A minibinder for a TNase-like domain

How do you grip an exposed strand edge and the loops around it? Backbone groups that give up water need new hydrogen-bond partners, while neighboring side chains need a surface that fits them. That is the problem this TNase-like domain-containing protein poses for a 71-residue minibinder. All the structures and binding effects here are model predictions, and experiments might disagree.

The target sequence: MALYHYKCEIVKCVDGDTVDCIPSLGFGVHLHGNNNRGLRVRLSGIDTPESRTRDLTEKKYGLLAKEFVIDFFDGAESVILHTKEKGKYGRYLGDFKVKNRWLVAELLKARLGVPYHGQSKKETQRLHLLNRKVL

The starting binder: GRPRPTLPVPVTDPDTGEPYTLTLSFDPDVDYDTMPERVVRVPAPTGVLSIRLRFEDGRVTSVEVVQRRPR

Computed backbone of the complex, before any changes:
Amino acid sequence: MALYHYKCEIVKCVDGDTVDCIPSLGFGVHLHGNNNRGLRVRLSGIDTPESRTRDLTEKKYGLLAKEFVIDFFDGAESVILHTKEKGKYGRYLGDFKVKNRWLVAELLKARLGVPYHGQSKKETQRLHLLNRKVL
Amino acid sequence: GRPRPTLPVPVTDPDTGEPYTLTLSFDPDVDYDTMPERVVRVPAPTGVLSIRLRFEDGRVTSVEVVQRRPR
């Protein structure tokens, strides 16, 4: 069974692979990362198109991914953050669960992101372009 | 809703020895005196830290990092 699971409040869906949240540590105690934004979590193992870019085509697909993330949390009674490990650059890596659905898996099934583990931007972009053909 | 009071907690990375700060916040309407000592598990660069909190009169009076690995 996984360690590092926290009930959390969602503060903001920043884009398709980045979410701001406030994890509960129990007893009314919360982890509050930066002042007003909460803890910024990068989704582990996935890359989504950028939603804040001058490239209007990429922005279209980035916004589709972002809207999917907003909808994933919409109406959720309970959200679970699963943290992998705090990154060296001040970022947390993790995933989110609502009921029996994991956000990363759902984004991949919807072709709104691609598997990512540090491979080249050329390979990642190739996979994004393949997704665009079926969206 | 009311803003949550915050508490910066200085901690030391057990693998690197470098200091960093965890910021905790507390729900203002919880009566912490009913359980005046609590241990919370907090995500950290090396997995999870345990932090013991002690409350008196609705205020944090001590903060201790527990299960800190040597070195």

At the outset, binder T23, S25 and D27 pair backbone to backbone with target H32, H30 and G28. Substitutions are always in the binder, and the residues they touch are the target's. We compare each mutant with the parent sequence, the best design so far.

We begin with S25->Y/V30->L/R38->T. S25 pairs with target H30, V30 grazes F27 and G28, and R38 rests on F27. The predicted effect is strongly negative. No reliable binding arrangement emerges, so we cannot assign blame.

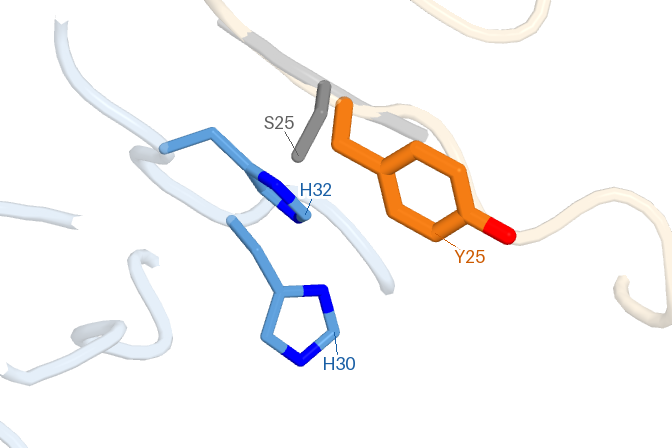
S25->Y near target H30 and H32, with the old side chain gray, the new one orange and target residues blue. Dashes in these pictures mark polar contacts in a single prediction; the text goes by what most predictions agree on, which may be fewer bonds.

In V40->W/V42->N, both valines touch target L25, with V40 also on V29 and V42 on L31. The calculation strongly disfavors this pair. The model cannot place the binder with confidence; a bulky ring and a polar amide may fit this greasy patch poorly.

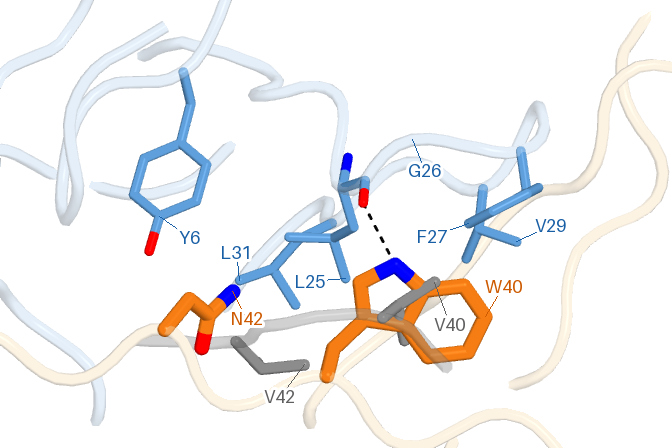
V40->W/V42->N near target L25, F27, V29 and L31.

Next comes D27->Q/Y32->I/V40->L. D27 hydrogen-bonds to target G28 and H30, Y32 to the G28 backbone, and V40 covers L25 and V29. We get a large predicted loss. Q27 keeps only the G28 bond, I32 loses contact, and L40 trades L25 for F27. The missing hydrogen bonds are plausible culprits.

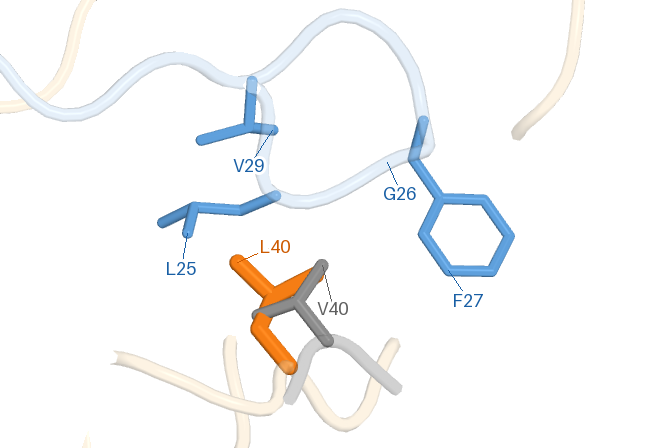
V40->L beside target L25, F27 and V29.

Now take F26->Q/D27->N/R38->Y, where the original residues meet target V29, G28 and H30, and F27, respectively. The predicted effect is about neutral. N27 preserves both hydrogen bonds, while Q26 and Y38 add bonds to the backbone of F27 and L25. Weaker packing at binder V40 and V42 may offset these additions.

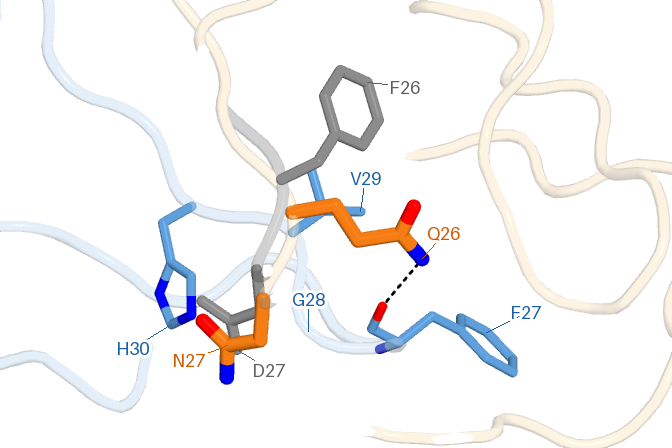
F26->Q/D27->N beside target F27, G28, V29 and H30.

D27->Q/V42->I/P45->D alters the partner of target G28 and H30, the valine on L25 and L31, and a proline skimming E85 and K86. This is computed to be highly unfavorable, with no dependable complex. Both Q27 mutants fare badly, though neither isolates that substitution.

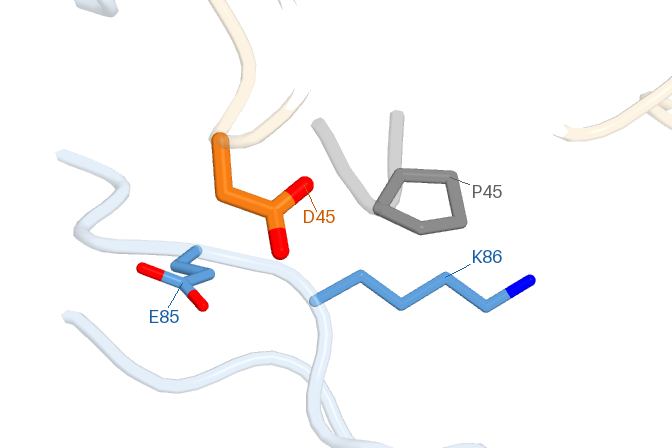
P45->D near target E85 and K86, with the mutant laid onto the earlier design's pose.

A44->Y replaces a loop alanine that has no lasting contact. The result is a predicted gain, and this becomes the parent sequence. The tyrosine only brushes target Y92, but binder P45 now settles against G87 and R91, so the benefit may come indirectly, through the loop's position.

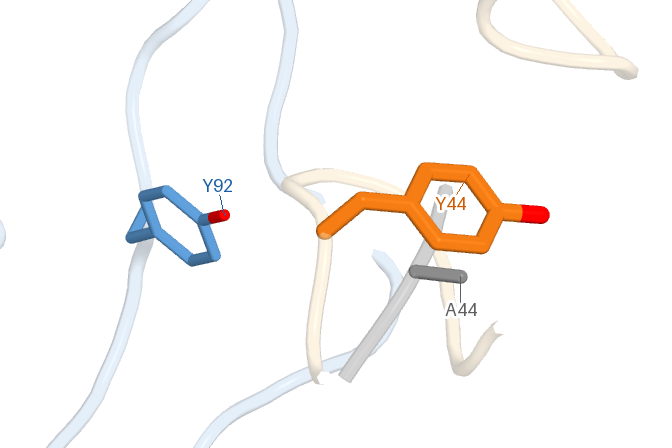
A44->Y near target Y92.

Consider R41->Q/P43->A/T46->R. R41 lies on target L3, T46 grazes E85 and G87, and P43 nestles among Y6, L31 and Y92. The predicted effect is negative. Q41 barely makes contact, R46 makes none, and A43 moves toward L3 and Y4. Losing the proline's ring may unseat the loop.

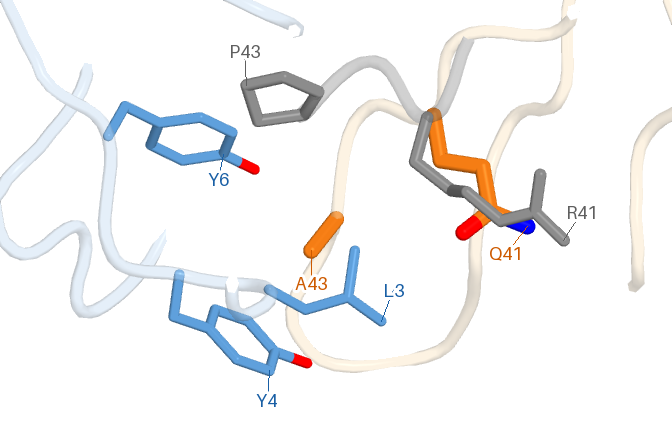
P43->A/R41->Q near target L3, Y4 and Y6, with the old binder laid onto the new pose.

P45->E changes a proline that now bonds to the target G87 backbone and sits against G90, R91 and Y92. The calculation disfavors it. The glutamate finds no steady partner, suggesting that in this parent the rigid proline helps hold the loop against the target.

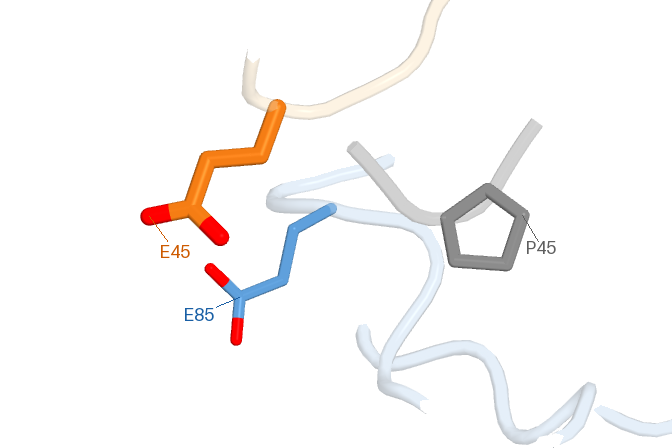
P45->E near target E85, with the old binder laid onto the new pose.

Y20->E removes a ring lying on target G90. The predicted outcome is essentially unchanged, and we keep the parent. E20 just reaches N34, and small contacts reshuffle elsewhere, so the ring seems dispensable.

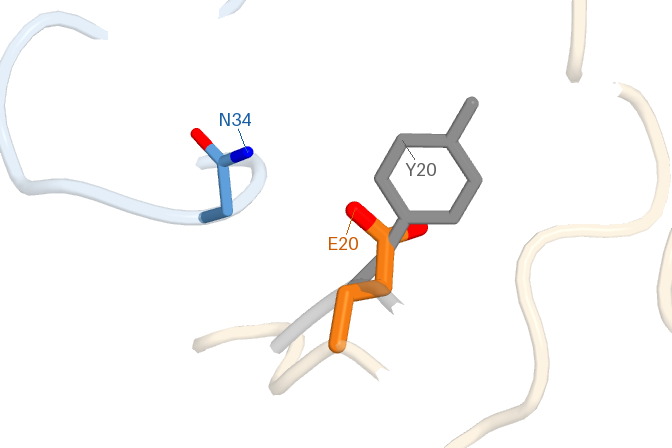
Y20->E near target N34, with the old binder laid onto the new pose.

Y20->E/P36->T/V42->P repeats that substitution, adding changes to a noncontacting proline and the valine on target L25 and L31. This is computed to be favorable, and all three carry forward. E20 and T36 make no steady contact, P42 touches L25, and binder R41 gains a backbone bond to Y6. Proline may preorganize the loop, although its contribution is not isolated.

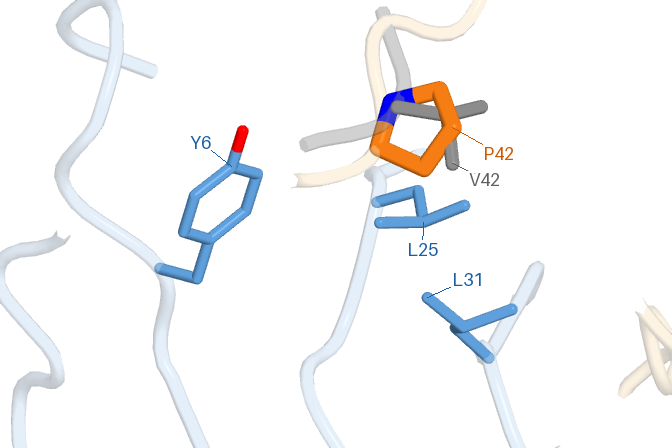
V42->P beside target Y6, L25 and L31.

In R41->V/Y44->A/P45->E, R41 starts on target L3 and Y6, Y44 skims E85 and Y92, and P45 holds G87 and G90 through Y92. A large predicted loss follows. The binder shifts: A44 meets Y4, E45 moves to Y4, H82 and K84, and binder V40 leaves F27 and V29, which may be the real cost.

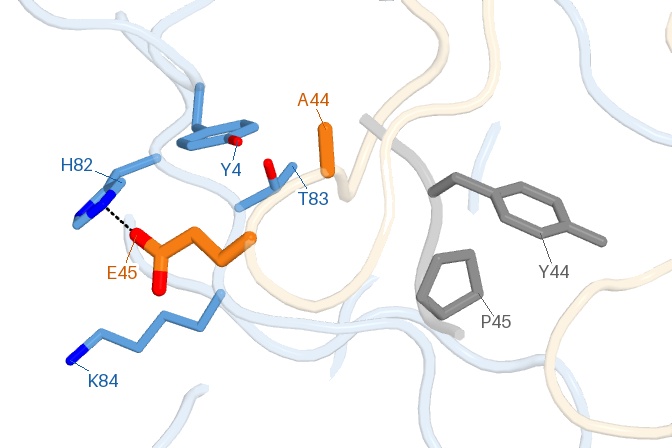
P45->E/Y44->A near target Y4, H82, T83 and K84, with the old binder laid onto the new pose.

D33->S/R41->V/P45->E makes the same changes at 41 and 45, keeps Y44, and replaces an aspartate without target contacts. The predicted effect is positive, giving a new parent sequence. V41 touches target Y4 and retains the Y6 bond. E45 lies along R91 and Y92 and bonds to the L93 backbone, while Y44 gains Y4, E85 and K86. Glutamate at 45 apparently depends on its surroundings to find a seat.

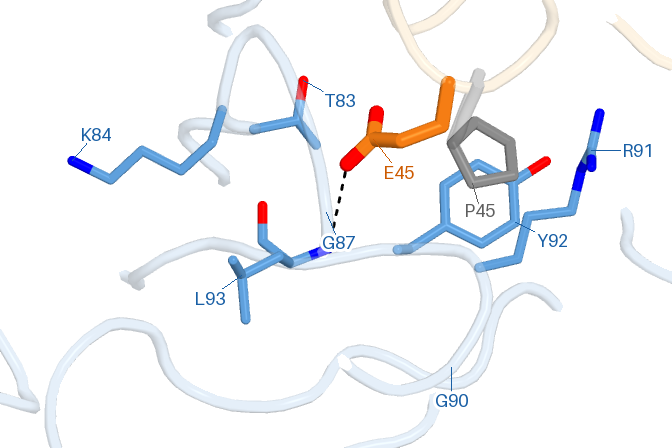
P45->E near target G87, G90, R91, Y92 and L93.

R38->T/V41->A shortens the residue on target F27 and the one on Y4 and Y6. The calculation strongly disfavors this mutant. T38 still touches F27, but A41 scarcely reaches the target, and the backbone bonds from 41 and 42 to Y6 disappear. Valine's branching may help keep this stretch extended.

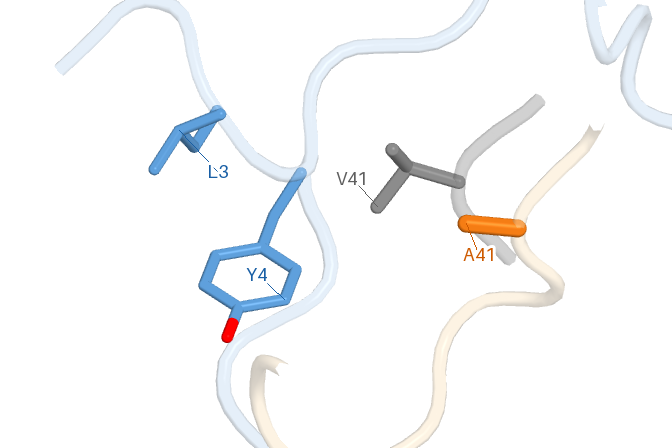
V41->A near target L3 and Y4.

With Y32->F/Y44->A/S50->T, we change the tyrosine bonded to the target F27 and G28 backbone, the tyrosine on Y4, E85 and K86, and a noncontacting serine. The predicted loss is large, and no trustworthy pose remains. Phenylalanine lacks the hydroxyl, a possible cause that we cannot separate from the others.

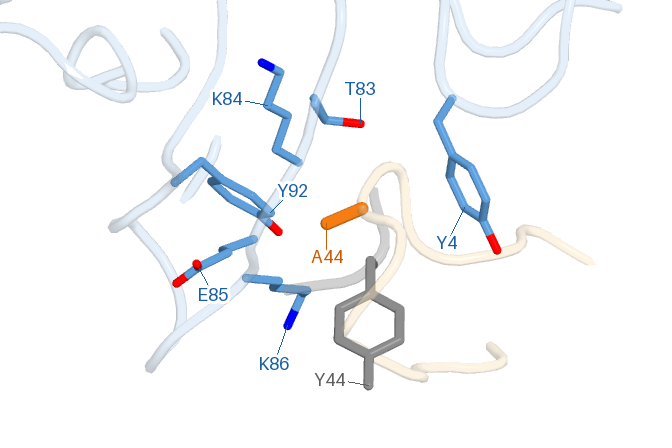
Y44->A near target Y4, E85, K86 and Y92.

D13->S/L22->H/Y44->F alters a salt bridge to target R91, a leucine on L31, and that same Y44. It is computed to be unfavorable. S13 loses contact, H22 stays on L31, F44 merely brushes Y92, and binder E45 loses its L93 bond. Lost polar anchoring may explain this.

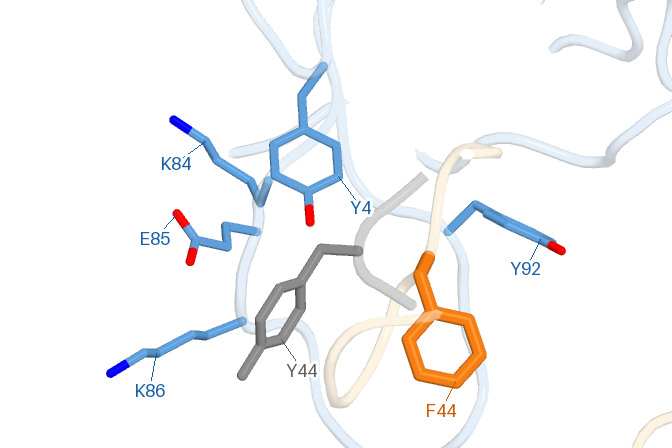
Y44->F near target Y4, E85, K86 and Y92.

T12->E/Y44->A changes a threonine with no steady contact and again removes the ring from target Y4, E85 and K86. We see a predicted gain, and both substitutions stay. E12 has no stable partner, A44 touches K86, and binder D13 and P14 now meet Y89. These contacts do not fully explain the gain, but the ring is evidently not essential here.

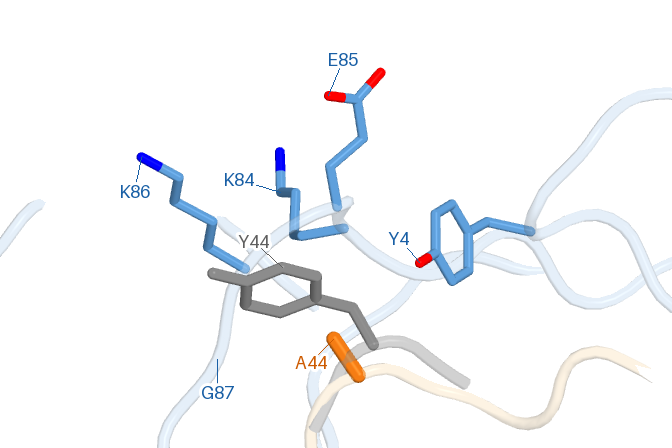
Y44->A near target Y4, K84, E85, K86 and G87.

That mutant is the best overall, a large predicted gain over the start, with a confidently modelled interface.

Its sequence: GRPRPTLPVPVEDPDTGEPETLTLSFDPDVDYSTMTERVVVPPAETGVLSIRLRFEDGRVTSVEVVQRRPR

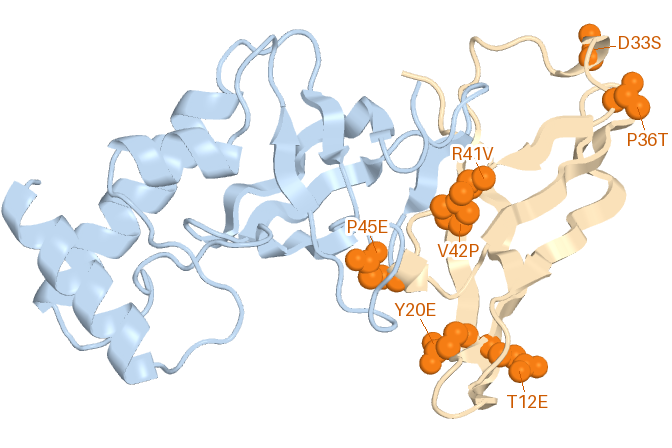
The whole final complex, target pale blue and binder pale orange, with side chains that differ from the start as orange spheres.

So what does this target want? The predictions favor backbone pairing from binder 23, 25 and 27 to target H32, H30 and G28, with leucines at 22 and 24 covering L31 and V29. They favor a short polar side chain at 27, aspartate or asparagine, tyrosine at 32 to bond with the target backbone, and a compact valine at 40 against L25 and F27.

In the binder's loop, they favor V41, P42 and P43 around target Y6, followed by E45 reaching R91, Y92 and L93. Position 44 takes tyrosine or alanine depending on context. The calculations lean against glutamine at 27, threonine at 38, extra bulk at 40 and alanine at 41 or 43, though each appears only in combination. Above all, avoid judging a loop substitution apart from its neighbors.